# Side-chain changes in a nanobody against single-stranded DNA-binding protein

The target is a single-stranded DNA-binding protein, from a class that coats and protects exposed DNA strands.

Target sequence: MEMIARVTIRGAKTWVGNMDGKQLDTGKIYTDVELRGEDSKGTCTQELKCESSAVVKAIIHNPFPFIAEVSMVETSNGKDKGGQKVVTSIKPLQRAEAEPKKA

The site consists mostly of β-strands and some adjoining loops, with hydrophobic side chains lying among charged and polar ones. The binder is a 123-residue nanobody.

Starting binder: QVQLVESGGGLVQAGGSLRLSCAASGSFFRIVETGWYRQAPGKERELVAAIDDGGGTEYADSVKGRFTISRDNAKNTVYLQMNSLKPEDTAVYYCNFGLEQTIGGGVLEIGYWGKGTPVTVSS

Folding the sequences together gives this model.
């Protein structure tokens, strides 16, 4: 099932290279998430894994920060690790599209 | 880890009624907003009705007075009562949930789409 979220992207990075003869191709974005709980307030920046460096390369030339619609899928990576959701695409939003919906 | 279960579509004569249901299950804190969109062949998907966590509703002009959206928070289910159906209501109806879920050290509202429920209104 594909998941979609509207997020503020604060940063991004890629790494493409070889490790022990294997090609590695990674991308990461850094987004705001809301802190939740009785003794919590505000936001923090959360690292999200992208499917590949290509996901980041498609948006790296935007001025940061920017608001985007991100599509994600849930992957099987074992239950020992976090990061069950992986970003598959990023659609930067124009100013009008990025405005919060009225309640 | 989230599942949506849709029901209630089908074939009905003009003037008839149908009630669509969509239930969300899985790991999430709350439903922020939910509703239905529809898409007829050759047309863009359009909002039909939405309801927020405070009970505020929004309807497309074409369905006002005929359709009613409601939600049952105890069952995490949204309903669309469709009365006085017309052939132009023929479409695939998609439920949509904005669910507040954990992402790393915080939460996001994550949107989920149903698979679609066909509705055919014959003249």
């Amino acid at each position: 099932m594909e998941m979609i979220a509207r997020v503020t992207i604060r940063g991004a990075k890629t790494w493409v290279g070889n490790m022990d003869g294997k090609q590695l191709d990674t991308g990461k974005i850094y987004t705001d998430v809301e802190l939740r709980g009785e003794d919590s307030k505000g936001t923090c920046t959360q690292e999200l894994k992208c499917e590949s460096s290509a996901v980041v390369k498609a948006i790296i030339h935007n001025p940061f920060p920017f608001i985007a619609e991100v599509s994600m899928v849930e992957t099987s990576n074992g239950k020992d690790k976090g990061g069950q959701k992986v970003v598959t695409s990023i659609k930067p939003l124009q100013r009008a599209e990025a405005e919060p919906k009225k309640a | 880890q989230v599942q949506l279960v849709e029901s209630g579509g089908g074939l009905v004569q003009a003037g008839g009624s149908l009630r669509l249901s969509c239930a969300a299950s899985g790991s999430f804190f709350r439903i922020v907003e939910t509703g239905w969109y529809r898409q007829a062949p050759g047309k863009e998907r359009e909002l039909v009705a939405a309801i927020d966590d405070g009970g505020g509703t929004e309807y497309a002009d074409s369905v006002k007075g005929r359709f009613t959206i409601s939600r049952d928070n105890a069952k995490n289910t949204v309903y669309l009562q469709m009365n006085s159906l017309k052939p132009e209501d023929t479409a695939v109806y998609y439920c949509n949930f904005g669910l507040e879920q954990t992402i790393g050290g915080g939460v996001l509202e994550i949107g989920y789409w149903g698979k679609g429920t066909p509705v055919t209104v014959s003249s």

Numbering runs sequentially along each chain, with no antibody scheme. All structures and outcomes here are model predictions, and none comes from an experiment.

The starting binder grips through CDR3. Its V107 and G111 form backbone hydrogen bonds with target E34 and I4, its E100 forms a salt bridge with target R36, and its I103, L108, I110 and Y112 supply hydrophobic packing. Each variant is built on and compared with the baseline, the best design so far.

## 1. I103F + L108F

With I103F + L108F, the binder is predicted to bind far less tightly. In the baseline, CDR3 residue I103 rests on target V33 and K85, and L108 on target V7 and V33. The variant has no reliable pose. Two rigid rings may crowd the area around V33, though neither can be blamed individually. The baseline stays.

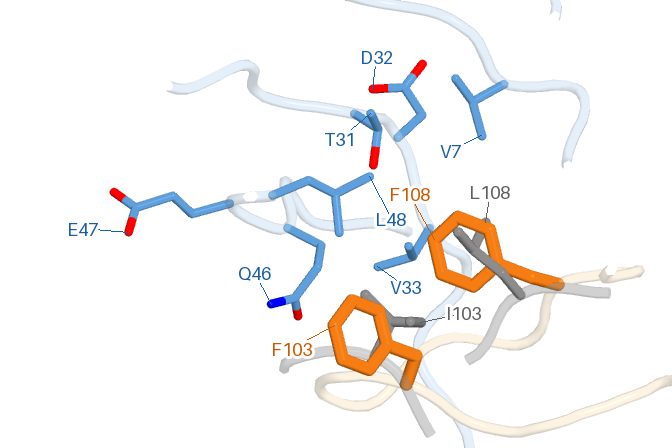
I103F + L108F near target V7, V33, Q46 and L48, with old side chains gray, new ones orange and target residues blue. Only one of the repeated predictions is pictured each time, with dashes for its possible hydrogen bonds; only those that persist from model to model count as bonds in the text.

## 2. E100S

The computed binding call for E100S is a loss. CDR3 gives up its salt bridge to target R36, which the short, neutral serine only grazes. Binder I103 also shifts from target K85 to L48. The carboxylate's reach and charge probably help anchor the loop, and E100 is retained.

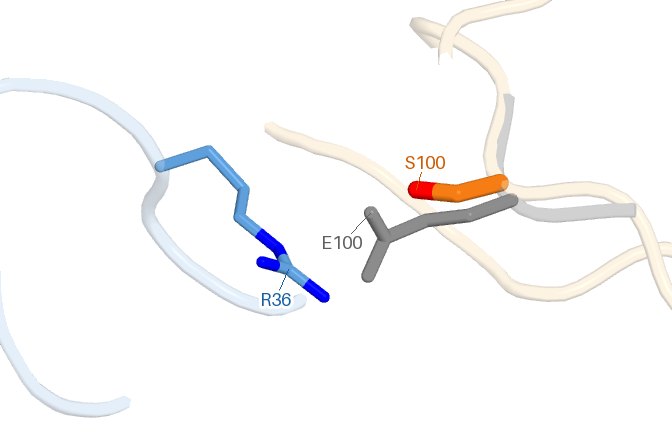
E100S beside target R36.

## 3. V32I + G105I

Engineered into the baseline, V32I + G105I tightens predicted binding. In CDR3, G105 offered a backbone hydrogen bond to target Q46, whereas isoleucine packs against target L35 and C44. Position 32, in CDR1, makes no stable contact with either side chain. The added hydrophobic packing is a plausible cause, but the two substitutions are not tested separately. Both enter the baseline.

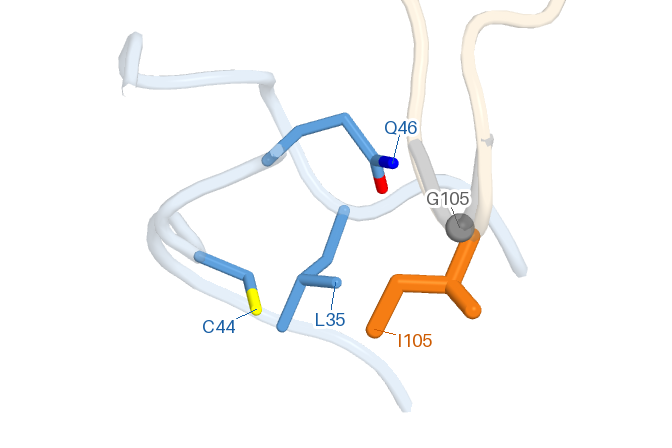
G105I with target L35, C44 and Q46.

## 4. L108Y

The binder receives L108Y, and the predicted outcome is a steep decline. Tyrosine keeps leucine's contacts with target V7 and V33, reaches L48, and hydrogen-bonds to T31 and Q46. The backbones of binder I103 and G106 also bond to target Q46.

Meanwhile, binder I103, I105 and V107 lose their packing on target V33, L35 and E34, respectively. The larger ring seems to displace its neighbors, and the new hydrogen bonds apparently cannot compensate. L108 stays.

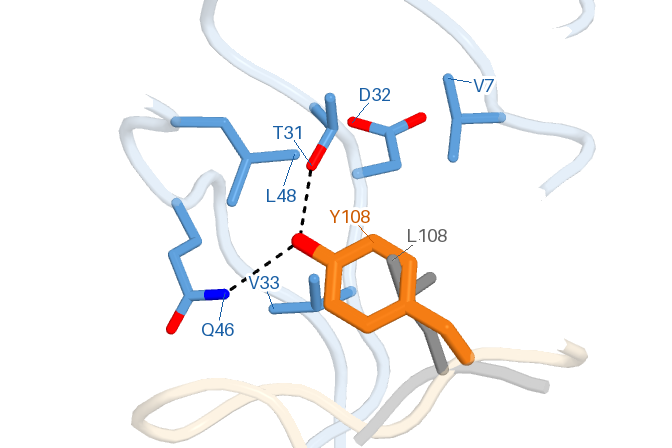
L108Y among target V7, T31, V33, Q46 and L48.

## 5. G56S

The G56S variant keeps its predicted affinity. Neither glycine nor serine at this CDR2 position holds a contact with the target, so the added hydroxyl has no evident partner there. The substitution is not carried forward.

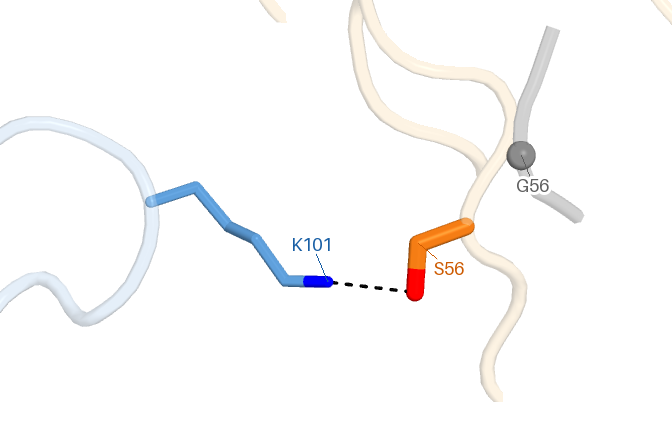
G56S with target K101.

## 6. G111E

The G111E variant's modelled engagement with the target likely remains steady. This CDR3 position hydrogen-bonds to target I4, backbone to backbone, before and after. Such a bond needs no particular side chain, which may explain why even a charged one is tolerated. The baseline is unchanged.

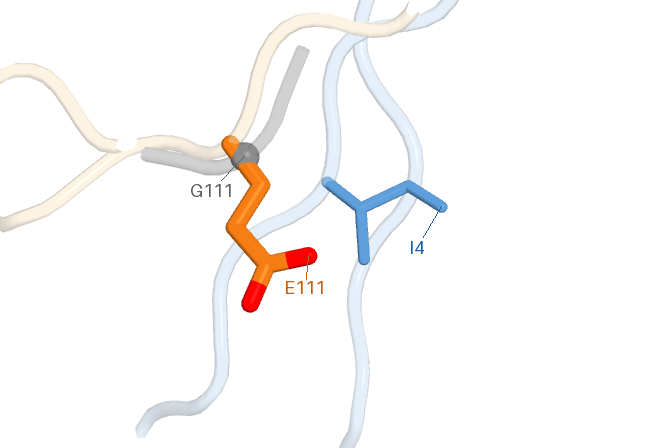
G111E beside target I4.

## 7. G111P

With G111P, the binder is expected to bind much less tightly. The model cannot place it with confidence. Proline lacks an amide hydrogen and restricts the backbone, so it probably disrupts the pairing with target I4 that both glycine and glutamate support. It is set aside.

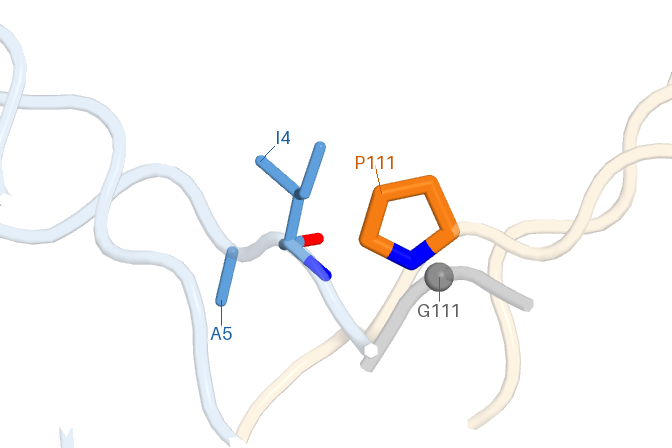
G111P near target I4 and A5.

## 8. E109G

The predicted binding call for E109G is a large loss. E109, in CDR3, only brushes target I4 and A5, yet the glycine variant has no dependable pose. Those light contacts do not explain the result. Glycine may make the stretch between binder L108 and I110 too flexible. E109 remains.

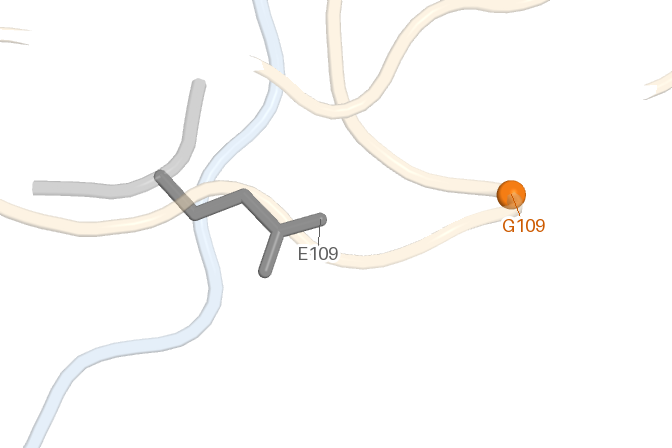
E109G, with the variant laid onto the baseline's pose and no target residue close enough to draw.

## 9. E109D

Introduced into the baseline, E109D loosens predicted binding. Aspartate keeps the charge but brushes only target A5. Binder L108 loses target V33, and I103 moves from target K85 to L48, while binder V2 and Q101 pick up target M1 and K85.

Charge alone is evidently insufficient. Aspartate and glycine both favor extended strands less than glutamate does, so a role in shaping the loop would fit both results. Glutamate is kept.

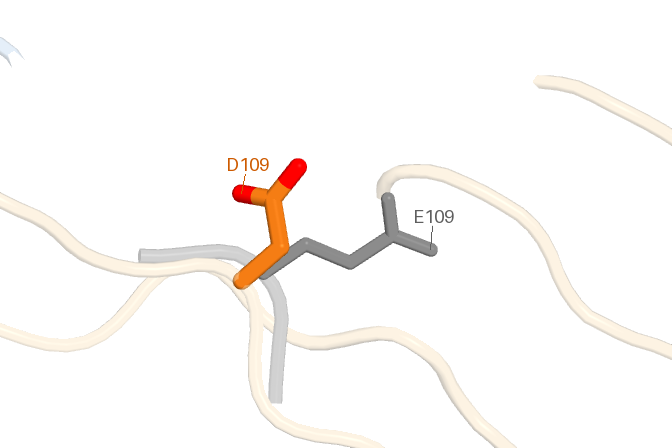
E109D, with no target residue close enough to draw.

## 10. V107T

The change is V107T, and predicted binding is essentially unaltered. Threonine has valine's branched shape and preserves the backbone bond to target E34 and the packing on R36, though not the packing on E34. Binder R30 comes close to the like-charged target R36. Shape and backbone pairing may matter more here than a fully nonpolar side chain. V107 stays.

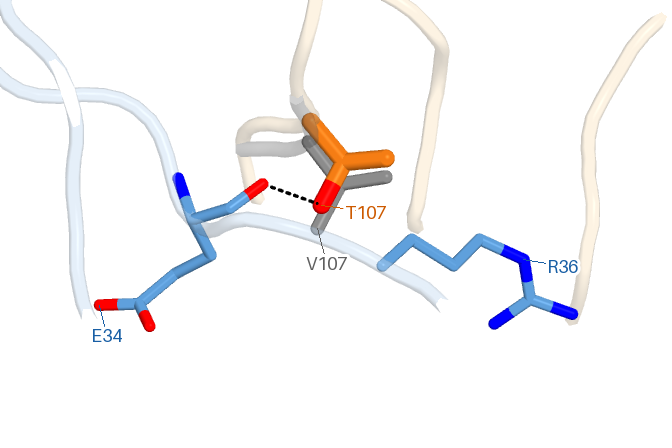
V107T with target E34 and R36.

## 11. G111V

The G111V variant gains predicted affinity. The backbone bond to target I4 persists, and the new contacts arise elsewhere. Binder framework residue W113 packs on target E2 and pairs with its backbone, and binder V2 packs on target M1.

Valine strongly favors β-strands and may steady this segment enough to extend the pairing. That reading fits glutamate's neutral result and proline's large loss. G111V joins the baseline.

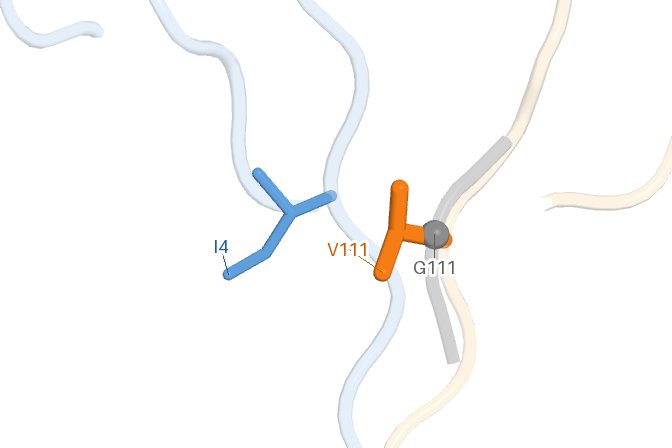
G111V beside target I4.

## 12. T34M

The T34M variant's computed engagement likely holds steady. This CDR1 position has no lasting target contact as threonine or methionine. Binder F29 loses its packing on target R36, with no apparent net cost. The substitution is not adopted.

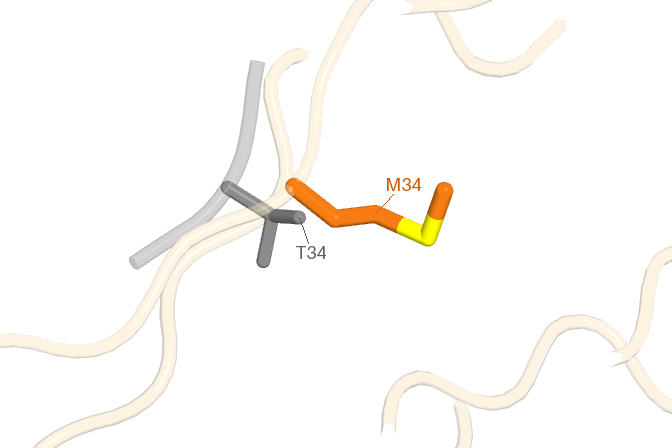
T34M, with no target residue close enough to draw.

## 13. F29S

With F29S, the binder appears in the model to bind more tightly. The CDR1 phenylalanine lay against target R36, while serine makes no steady contact. The contacts alone do not explain the gain. Removing the ring might relieve crowding around R36, which also meets binder E100 and V107. F29S becomes part of the baseline.

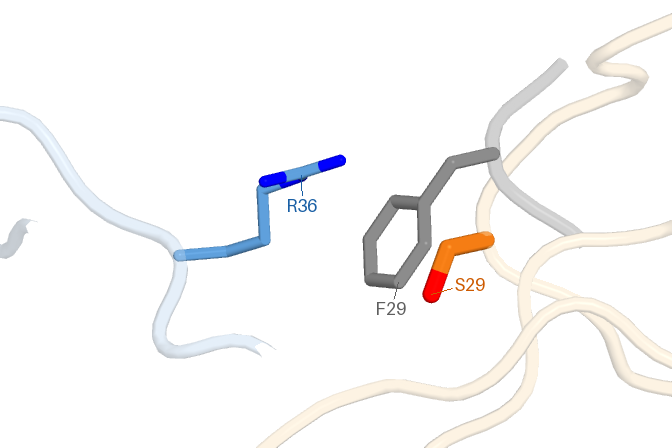
F29S near target R36.

## 14. S27P

The computed binding call for S27P is no change. The CDR1 serine only skims target G82, and proline holds no contact. This peripheral position seems to tolerate a constrained backbone, unlike binder position 111. The baseline stands.

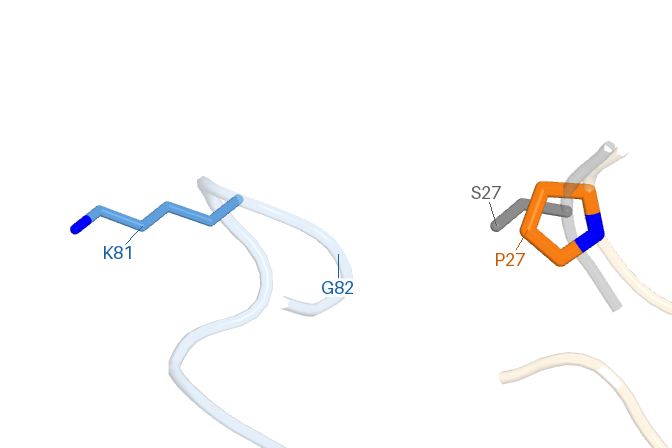
S27P near target K81 and G82.

## 15. Q101E

Built into the baseline, Q101E weakens predicted binding. The CDR3 glutamine packs on target K85, and glutamate turns that contact into a salt bridge, but binder I103 loses target L48. The ion pair may not repay the lost packing and the cost of stripping water from a charge. Q101 is retained.

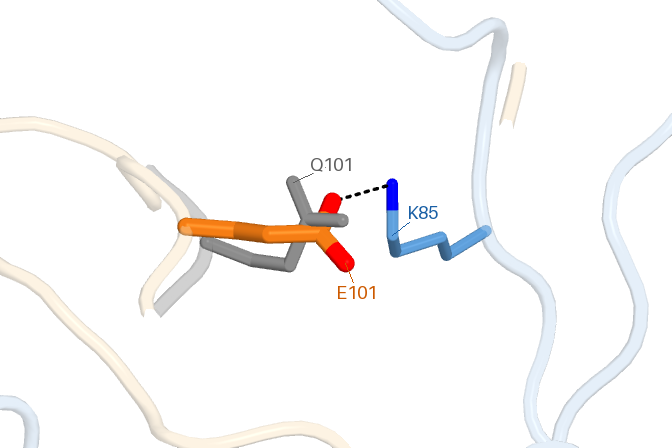
Q101E with target K85.

## 16. L108Y + I110L

The binder takes L108Y + I110L, and the predicted outcome is a sharp decline. L108, now resting on target A5 and V7, gives way to a tyrosine that again packs on V7, V33 and L48 and bonds to T31 and Q46. Leucine at binder position 110 keeps target M3 and K85 but loses M72.

Binder I103 leaves target V33 for M72, K85 and a backbone bond to Q46. Binder I105 loses target L35, and Q101 loses target K85. The disturbance resembles variant 4, so tyrosine could account for the decline, and the effect of I110L is unresolved. Neither is kept.

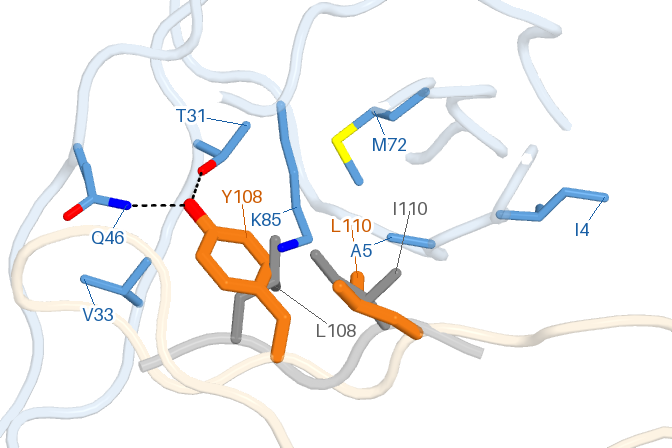
L108Y + I110L among target A5, T31, V33, Q46, M72 and K85.

## 17. G106D

The G106D variant loses much of its predicted affinity. The CDR3 glycine lightly touches target V33 and E34, and with aspartate no convincing pose emerges. The loop may need glycine's small size or backbone freedom, or the new charge may repel target E34. G106 stays.

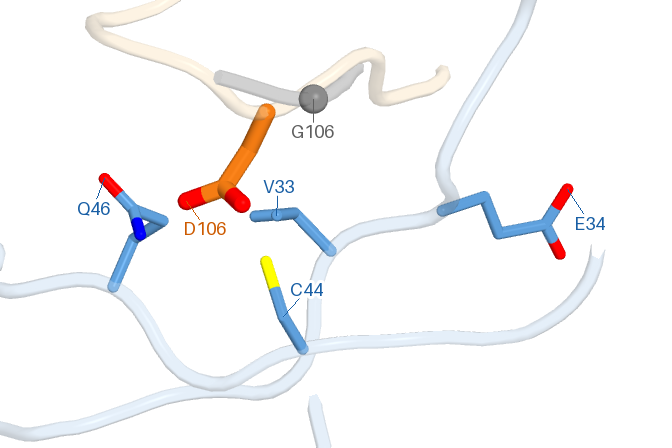
G106D laid onto the baseline's pose, with target V33, E34, C44 and Q46.

## The best design

The best design is variant 13, carrying F29S + V32I + G105I + G111V. It is predicted to bind far better than the starting nanobody, and its interface is modelled with confidence.

Final binder: QVQLVESGGGLVQAGGSLRLSCAASGSFSRIIETGWYRQAPGKERELVAAIDDGGGTEYADSVKGRFTISRDNAKNTVYLQMNSLKPEDTAVYYCNFGLEQTIGIGVLEIVYWGKGTPVTVSS

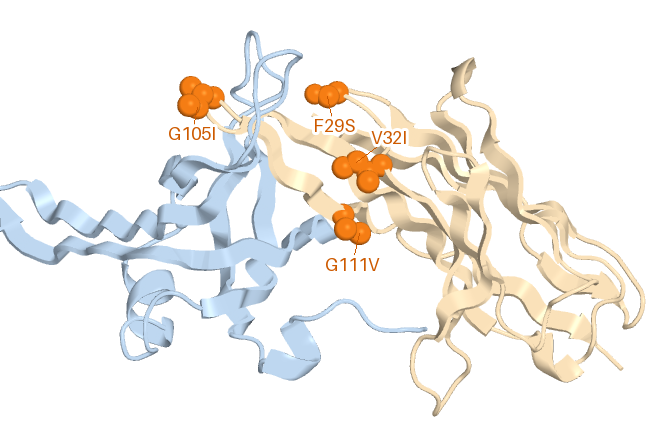
The final complex, with the target pale blue, the binder pale orange and side chains that differ from the start as orange spheres.

## What this target wants

The predictions favor a CDR3 that pairs with the target's backbone: binder V107 with target E34, V111 with I4, and the adjoining framework W113 with E2. Valine does best among the residues tried at 111, and valine or threonine serves at 107.

They also favor aliphatic packing: binder I103 on target V33 and L48, I105 on L35 and C44, L108 on A5 and V7, and I110 on M3, M72 and K85. Binder Y112 covers target M1 and M3. Glutamate is preferred at 100, opposite target R36, and at 109, perhaps for loop shape. Neutral glutamine is preferred at 101, glycine at 106, and serine over phenylalanine at 29.

The predictions disfavor tyrosine at 108, paired phenylalanines at 103 and 108, proline at 111, aspartate at 106, and glycine or aspartate at 109. In these models, an added hydrogen bond or salt bridge does not pay when the surrounding hydrophobic packing is disturbed.